The chemical problem on the major pollen allergen Aln g 1 is how to cover a broad patch of aliphatic and aromatic side chains while accommodating the polar and charged groups scattered through it. Burying greasy surface generally pays, whereas taking water away from a polar group costs energy unless it finds a new partner.

Target sequence: MGTKKISQHLETMVSPSRLFKILITESQEVLPKFKNLIKSVEIVQGHEIAAGCVVKTTFPDGAPFKFMTHRIDAIDNENYMCNYTLIDGDVLGEKVEKVCYEIKLEASANGGCKIKLDIEYHSKGDAEITNKETEMGTEQALRLYKAYEEYIIAHPSIFT

Starting binder, a 93-residue minibinder: GDKEERLKEKMNKLLDKIEDFLKDDDDDDDDEDDIELFLFLKQVFFALAMVDFYFFFSDNSSDDLLDKMDNYIDNIMDVVDDFEEKKKKKKKK

Predicted starting complex, target first:
Amino acid sequence: MGTKKISQHLETMVSPSRLFKILITESQEVLPKFKNLIKSVEIVQGHEIAAGCVVKTTFPDGAPFKFMTHRIDAIDNENYMCNYTLIDGDVLGEKVEKVCYEIKLEASANGGCKIKLDIEYHSKGDAEITNKETEMGTEQALRLYKAYEEYIIAHPSIFT
Amino acid sequence: GDKEERLKEKMNKLLDKIEDFLKDDDDDDDDEDDIELFLFLKQVFFALAMVDFYFFFSDNSSDDLLDKMDNYIDNIMDVVDDFEEKKKKKKKK
């Protein structure tokens, strides 16, 4: 049984309160036109996004995987920190038991924030998770994040 | 294999397409369209998570799983195409 950790550090001009709302606390709605991508997002334990709640994402028929289930382990709106864990889903396959995430936003003097994302992959049994396996997913996520950040900055009235 | 490498190239093409779309100047202030794009981009993060888990945690080379992933990425590209067509129609006005 092993653990693989990676950390990412980013900076943005988006305020920590706005970014935390966009990434963490804003409720996810599945619009009808997007149901071919995500079928549903449901809180299956708890009543709201808060520590102890469990959220299940279900994918449409024909998608490569059927579902992902996340648990919110801790959320701190005052310090812009959230710990959440991918605890179940066919996405985990045979090698991964769970994936633990920690996101923390720190205010910068310029009105933006610094972002720290820590990811821990917990393997089943003797399975090993390599640097290659984590590095490629990180690169693609960074590209998408940077594009998303530019959009957020260009549209200051959304989710303020 | 060859299918895995084509899938990686397709994902990079999707990211290129999204980046190009978002860089295009859009003076329209339709909040409903902006919210739709925001929600779409969050769903692309879920798609990236699935691709990541396929490539690194799946202990298989199943043609069926690769075909499903390829089709799923095509579905995402189709949504980007819809946003692009909507933007072109607005510019013609």
């Amino acid at each position: 049984m092993g653990t693989k950790k990676i950390s990412q550090h980013l900076e943005t001009m988006v305020s920590p309160s706005r970014l935390f709302k966009i990434l963490i606390t804003e409720s996810q709605e599945v619009l009808p036109k997007f149901k071919n991508l995500i079928k549903s997002v449901e809180i299956v334990q708890g009543h709201e996004i808060a520590a102890g709640c469990v959220v299940k994402t279900t994918f449409p028929d024909g998608a490569p995987f059927k579902f992902m289930t996340h648990r919110i382990d801790a959320i701190d709106n005052e310090n812009y920190m959230c710990n959440y864990t991918l605890i179940d889903g066919d996405v985990l396959g045979e090698k991964v038991e769970k994936v633990c995430y920690e996101i923390k936003l720190e205010a910068s003097a310029n009105g933006g924030c610094k972002i720290k994302l820590d990811i821990e992959y917990h393997s089943k049994g003797d399975a090993e998770i390599t640097n290659k396996e984590t590095e490629m997913g990180t690169e693609q996520a960074l590209r998408l994040y940077k594009a998303y950040e530019e959009y957020i900055i260009a549209h200051p009235s959304i989710f303020t | 294999g060859d299918k895995e490498e084509r899938l990686k190239e397709k994902m990079n093409k999707l990211l290129d397409k999204i980046e190009d779309f978002l860089k295009d100047d859009d003076d329209d202030d339709d909040d409903e369209d902006d919210i739709e794009l925001f929600l779409f981009l969050k769903q692309v993060f879920f798609a990236l998570a699935m691709v990541d888990f396929y490539f690194f945690f799946s202990d298989n080379s199943s043609d069926d799983l690769l075909d499903k992933m390829d089709n799923y990425i095509d579905n995402i590209m189709d949504v980007v195409d819809d946003f692009e067509e909507k933007k072109k129609k607005k510019k013609k006005k």

The binder's helix 1 lies against the target helix carrying Q140, R143 and L144. Helix 2 runs through the middle of the site, and helix 3 sits by target F34, L37 and P64. All structures and effects here are computed, and none has been confirmed by experiment. Substitutions are always in the binder, and each step is compared with the baseline, the best design so far.

## Step 1: Helices 1 and 2

Once M11Q, L22V and E36D are in the sequence, predicted affinity is lower. Binder Q11 leans further onto target Q140, while the shorter V22 trades target A147 for E150, keeping Y151. Binder D36 preserves the salt bridge to target K33 but no longer reaches L31. Less nonpolar coverage is a plausible cost, and the starting design remains the baseline.

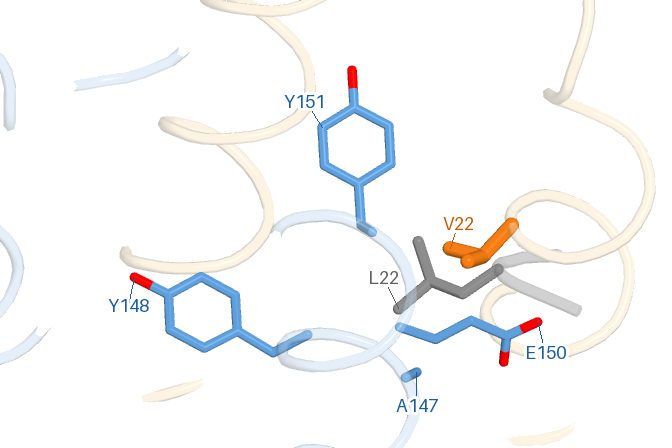
L22V near target A147, E150 and Y151, with the old side chain gray, the new one orange and target residues blue. Dashes in these pictures mark polar contacts in a single prediction; the text goes by what most predictions agree on, which may be fewer bonds.

## Step 2: A hydroxyl on ring 53

L22F, D52I and F53Y: a worse binder by prediction, with a shifted pose. Binder F22 keeps the leucine's partners, and I52 settles against target Q140. Binder Y53 leaves target L86, V91 and V99 for Y121. That nonpolar cluster may dislike a hydroxyl, though the shift makes it hard to assign blame. The baseline stays.

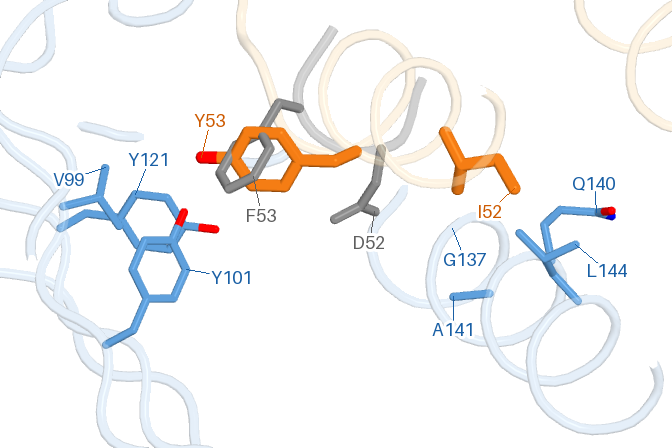
F53Y and D52I near target V99, Y121 and Q140, with the old binder laid onto the new pose.

## Step 3: Positions 43, 54 and 72

Benchmarked against the baseline, the Q43G, Y54F and Y72E variant ranks far lower for predicted binding and is dropped. It cannot be placed reliably on the target, so only the old contacts offer clues. Binder Q43 rests on target F34 and I38, and Y54 has no consistent partner. Binder Y72 covers target L37, A63 and P64 and hydrogen bonds to the L37 backbone. Glutamate probably suits that greasy spot poorly, and glycine may weaken helix 2.

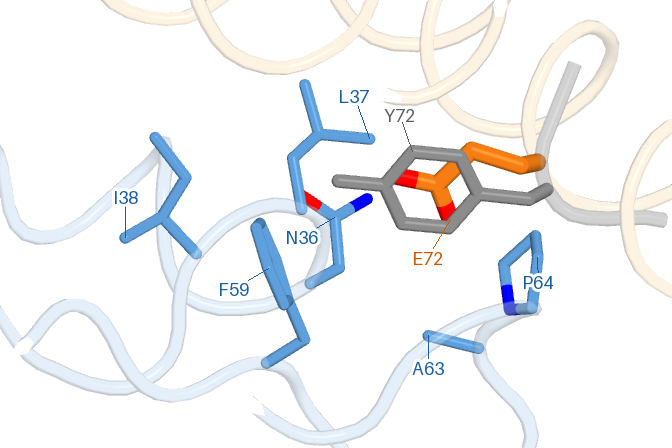
Y72E with target L37, A63 and P64.

## Step 4: Smaller side chains on helix 2

With F40L, M50A and F56I in place, affinity is expected to be higher. Binder L40 keeps target F34 but releases L37, and A50 keeps target F59 and F65 but releases P64. Binder I56 adds target M136 to its contact with E133, and binder F46 now reaches target T57. Trimming may let the helix seat better. All three carry forward into the new baseline.

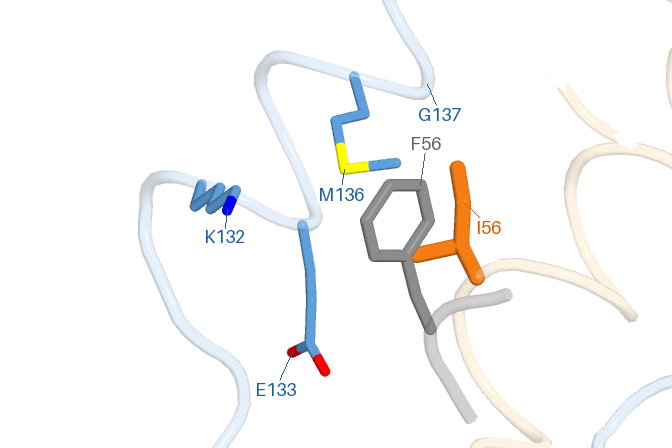
F56I beside target E133 and M136.

## Step 5: Exchanging leucine and phenylalanine

L37F, L40F and F53L: essentially no change in predicted binding. Binder F37 stays on target Y151, and the restored F40 regains target L37. Binder L53 keeps target V91 but loses L92, V96 and V99. Gains and losses may cancel, or these sites may accept either hydrophobe. The baseline is unchanged.

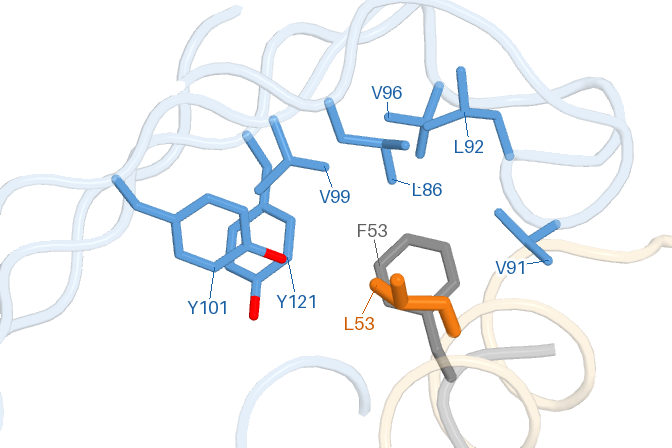
F53L among target V91, L92, V96 and V99.

## Step 6: Positions 35, 38 and 52

The I35K, F38L and D52N variant ranks above the baseline for predicted binding. Binder I35 only grazes target Y151, whereas K35 lies against target I158 and F159, presumably using its long hydrocarbon stem. Binder L38 gives up target I22, keeps Y148, Y151 and F159, and gains a backbone hydrogen bond to Y148. Binder N52 stays on target Q140 without the charge, which may make burial cheaper.

The binder's grip on the target's C-terminal end broadens, although E36 loses its salt bridge to target K33. No substitution can be credited alone, and all three join the baseline.

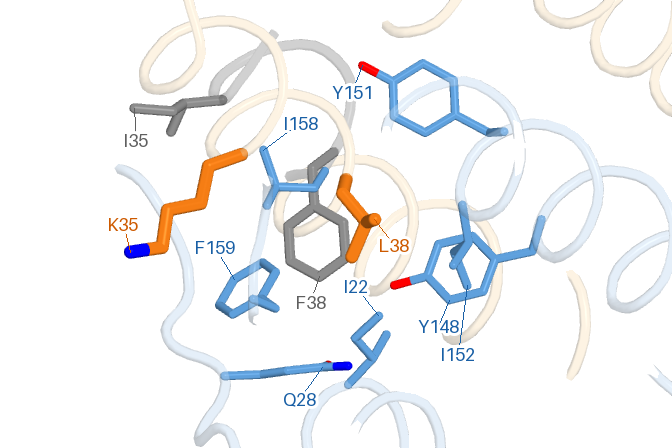
F38L and I35K near target Y148, Y151, I158 and F159.

## Step 7: Positions 45, 47 and 72

Once F45M, A47I and Y72Q go in, predicted affinity is far lower. Binder M45 keeps target L144 and Y148 and adds Y145, while I47 adds target I38 to L37. Binder Q72 retains the hydrogen bond to the target L37 backbone but, of the ring's packing partners, keeps only P64. Apparently that bond cannot make up for the lost aromatic surface, although crowding at 47 could also contribute. The baseline holds.

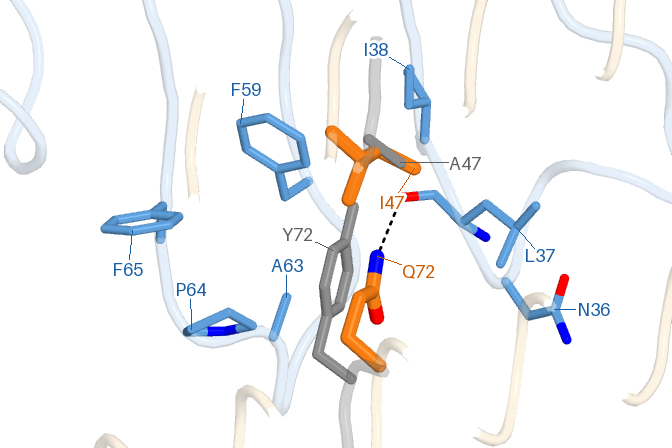
Y72Q and A47I near target L37, I38 and P64.

## Step 8: Positions 45, 72 and 76

F45M, Y72Q and I76L: a much worse binder in the model, also set aside. Binder M45 and L76 keep their predecessors' partners, but Q72 touches only target P64 and lacks the hydrogen bond. A large drop recurs without A47I, which points toward the shared F45M and Y72Q without separating them.

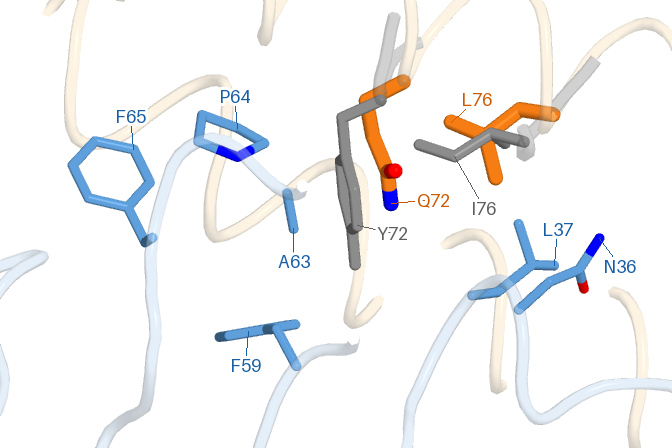
Y72Q and I76L near target L37 and P64.

## Step 9: Charges at 39 and 76

Against the baseline, the L39K, F45L and I76R variant ranks far lower for predicted binding, and no trustworthy pose emerges. In the baseline, which stays, binder L39 meets target F159, F45 meets L144 and Y148, and I76 meets L37. Putting positive charges against nonpolar partners while removing a ring is a likely explanation.

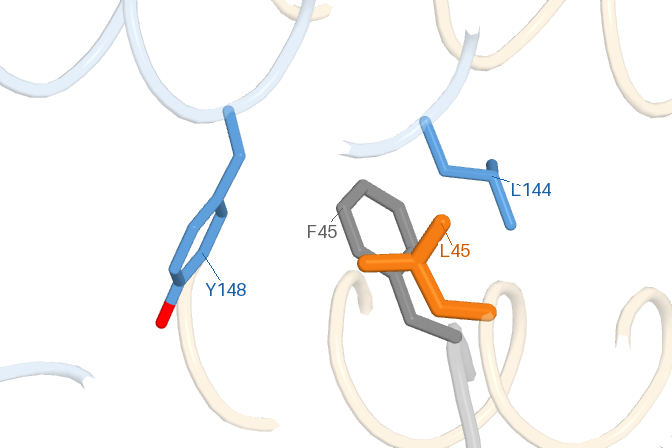
F45L near target L144 and Y148, with the variant laid onto the earlier design's pose.

## Step 10: Two amides and an indole

With E19Q, L48Q and Y72W, expected affinity falls sharply and the pose moves. Binder Q19 loses the salt bridge to target R143, and Q48 swaps packing on target L144 for a hydrogen bond to Q140. Binder W72 keeps the backbone hydrogen bond and reaches target F59, but leaves A63 and F65. A large ring at 72 thus seems insufficient to preserve this interface, and the variant is dropped.

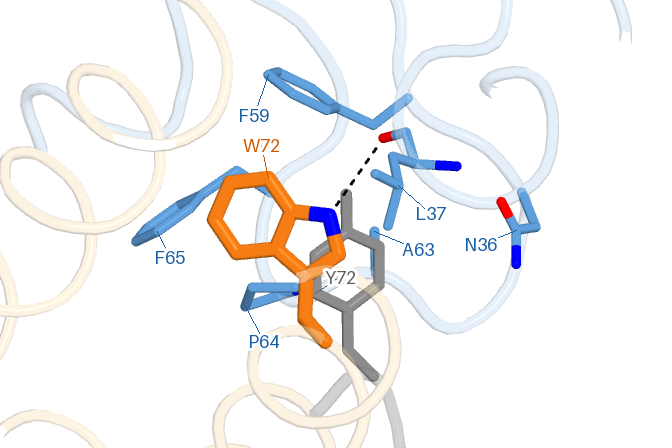
Y72W near target L37, F59 and P64.

## Step 11: Along helix 2

K35Q, L48K and F57M: a far weaker binder, as computed. Binder Q35 keeps target F159 but loses I158. Binder K48 leaves target L144 for G137, Q140 and A141, hydrogen bonding to the G137 backbone. Binder M57 abandons target V96, Y121, I129 and E133 for F65 and G93. The new contacts probably repay little of the lost hydrophobic packing, so the baseline stands.

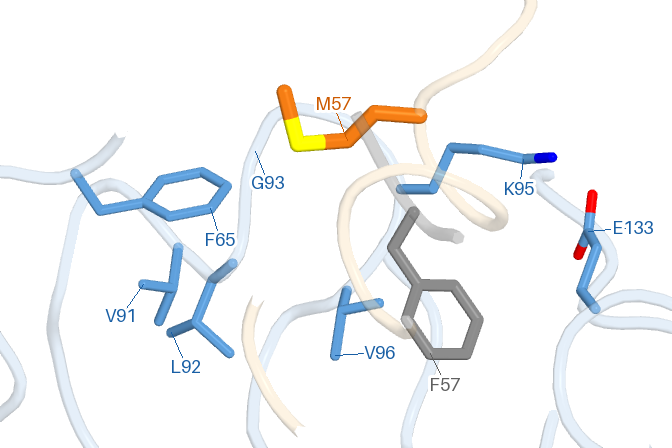
F57M near target F65, G93, V96 and E133.

## Step 12: The adjacent rings at 45 and 46

The F45A, F46I and N52D variant ranks below the baseline for predicted binding and is not kept. Binder A45 hardly reaches target L144 and misses Y148. Binder I46 holds target I38 but loses T57, F59, M68 and H70, while D52 moves from target Q140 to hydrogen bond with the G137 backbone. Underfilled space is a reasonable explanation. Still, alanine at 45 accompanies a milder drop than methionine or leucine, so the other substitutions in those steps probably matter.

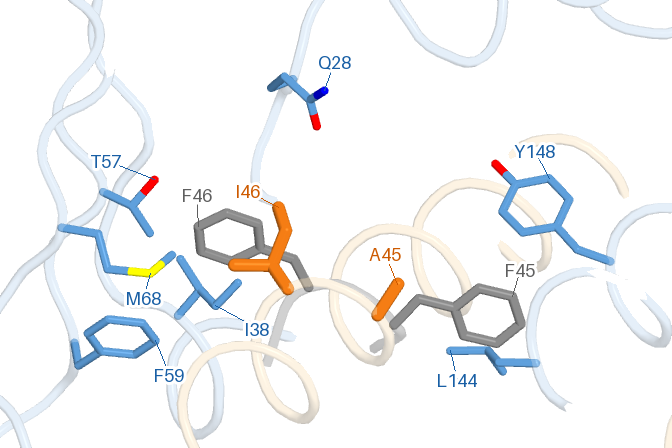
F46I and F45A near target I38, F59, L144 and Y148.

## Step 13: The binder's loop and position 35

Once D26K, D27N and K35F are introduced, predicted affinity is about the same. Binder K26 touches target E150, where the aspartate only brushed H155, and position 27 remains without a regular partner. Binder F35 merely skims target Y151, I158 and F159, so a ring offers no evident advantage over lysine. The baseline stays.

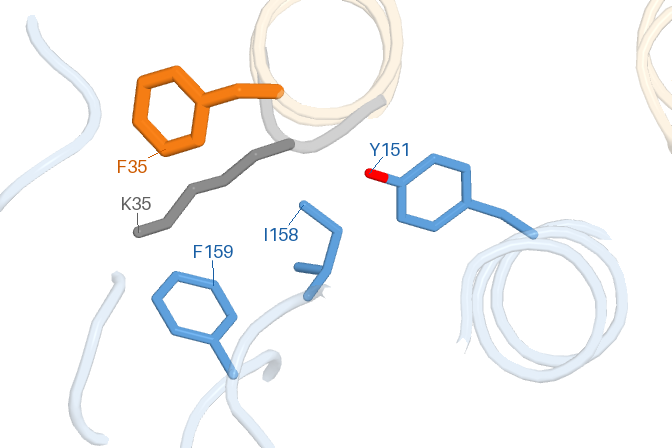
K35F beside target Y151, I158 and F159.

## Step 14: One position on each helix

D16L, L39I and I76L: no appreciable change in modelled binding, and no new baseline. Binder I39 and L76 keep target F159 and L37 respectively, as one might expect from swapping isomers. Binder L16 loses the salt bridge to target R143, but binder N12 gains a hydrogen bond to that arginine, perhaps compensating.

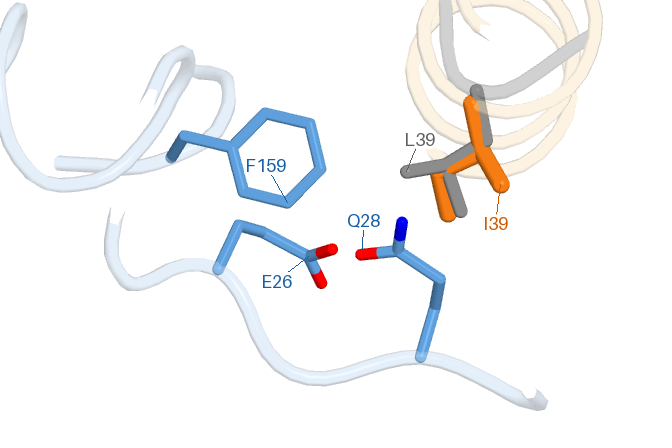
L39I beside target F159.

## Step 15: Serines at 31 and 48

Compared with the baseline, the D27E, D31S and L48S variant ranks far lower for predicted binding and is discarded. Binder E27, like the aspartate, has no lasting contact. Binder S31 loses both the hydrogen bond to target S157 and the packing on I158. Binder S48 still touches target L144, but offers little nonpolar surface. This fits the other polar replacements at 48, though the loss at 31 may matter too.

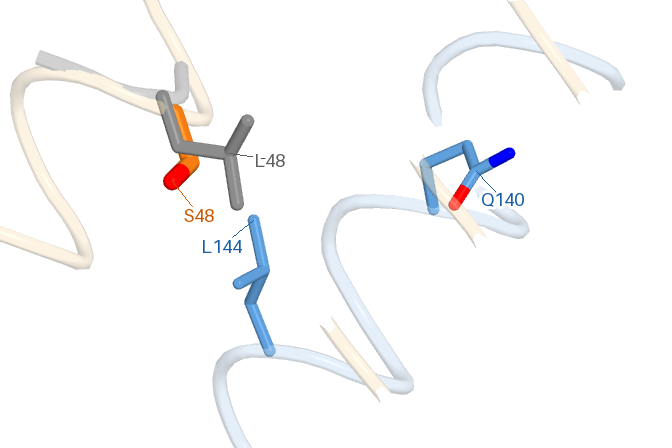
L48S near target Q140 and L144.

## Step 16: Helices 2 and 3

With F55N, V79A and K86E in the sequence, affinity is predicted to be lower. Binder N55 largely lets go of target M136, and A79 keeps target L37 but loses F34. Binder E86, at a previously idle position, forms a salt bridge with target K33. That pair, probably exposed to water, seems not to offset the lost packing, and the baseline stays.

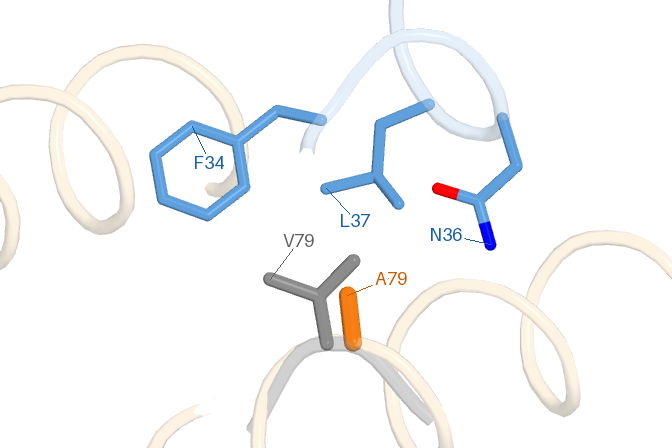
V79A near target F34 and L37.

## What this target wants

The best design is the one from step 6, carrying I35K, F38L, F40L, M50A, D52N and F56I. Its predicted binding is far better than the start's, and its modelled interface is confident.

Final sequence: GDKEERLKEKMNKLLDKIEDFLKDDDDDDDDEDDKELLLLLKQVFFALAAVNFYFIFSDNSSDDLLDKMDNYIDNIMDVVDDFEEKKKKKKKK

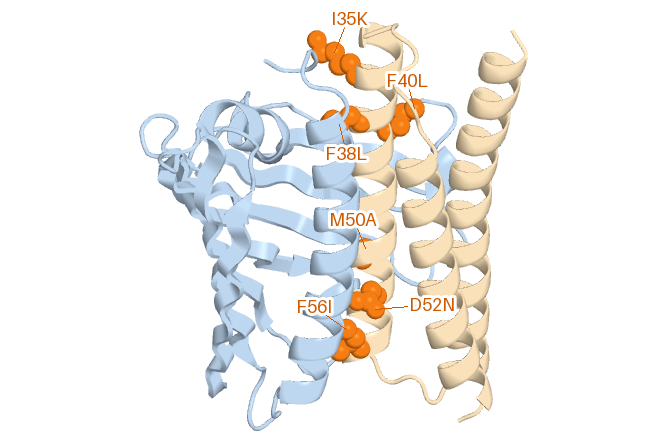
The whole final complex, with the target pale blue, the binder pale orange and side chains that differ from the start as orange spheres.

The predictions favor a largely hydrophobic helix 2: binder F45 and L48 against target L144, F46 reaching target I38, F59 and M68, F57 by target V96 and I129, and F55 on target M136. At binder 53, phenylalanine or leucine appears to suit target V91. On helix 3, they favor Y72, which combines packing around target P64 with a hydrogen bond to the L37 backbone, supported by aliphatic residues at 76 and 79.

More bulk is not always preferred, since binder L38, L40, A50 and I56 all arrive in improving groups. Polar residues fit around the edges, with binder D31 and K35 at the target's C-terminal end, N52 by target Q140 and E19 paired with target R143. Binder positions 16 and 37 look more forgiving.

Because substitutions come in groups, each preference is an inference. The predictions argue most consistently against replacing binder F45 or Y72, making position 48 polar, and trading nonpolar packing for a lone hydrogen bond or salt bridge.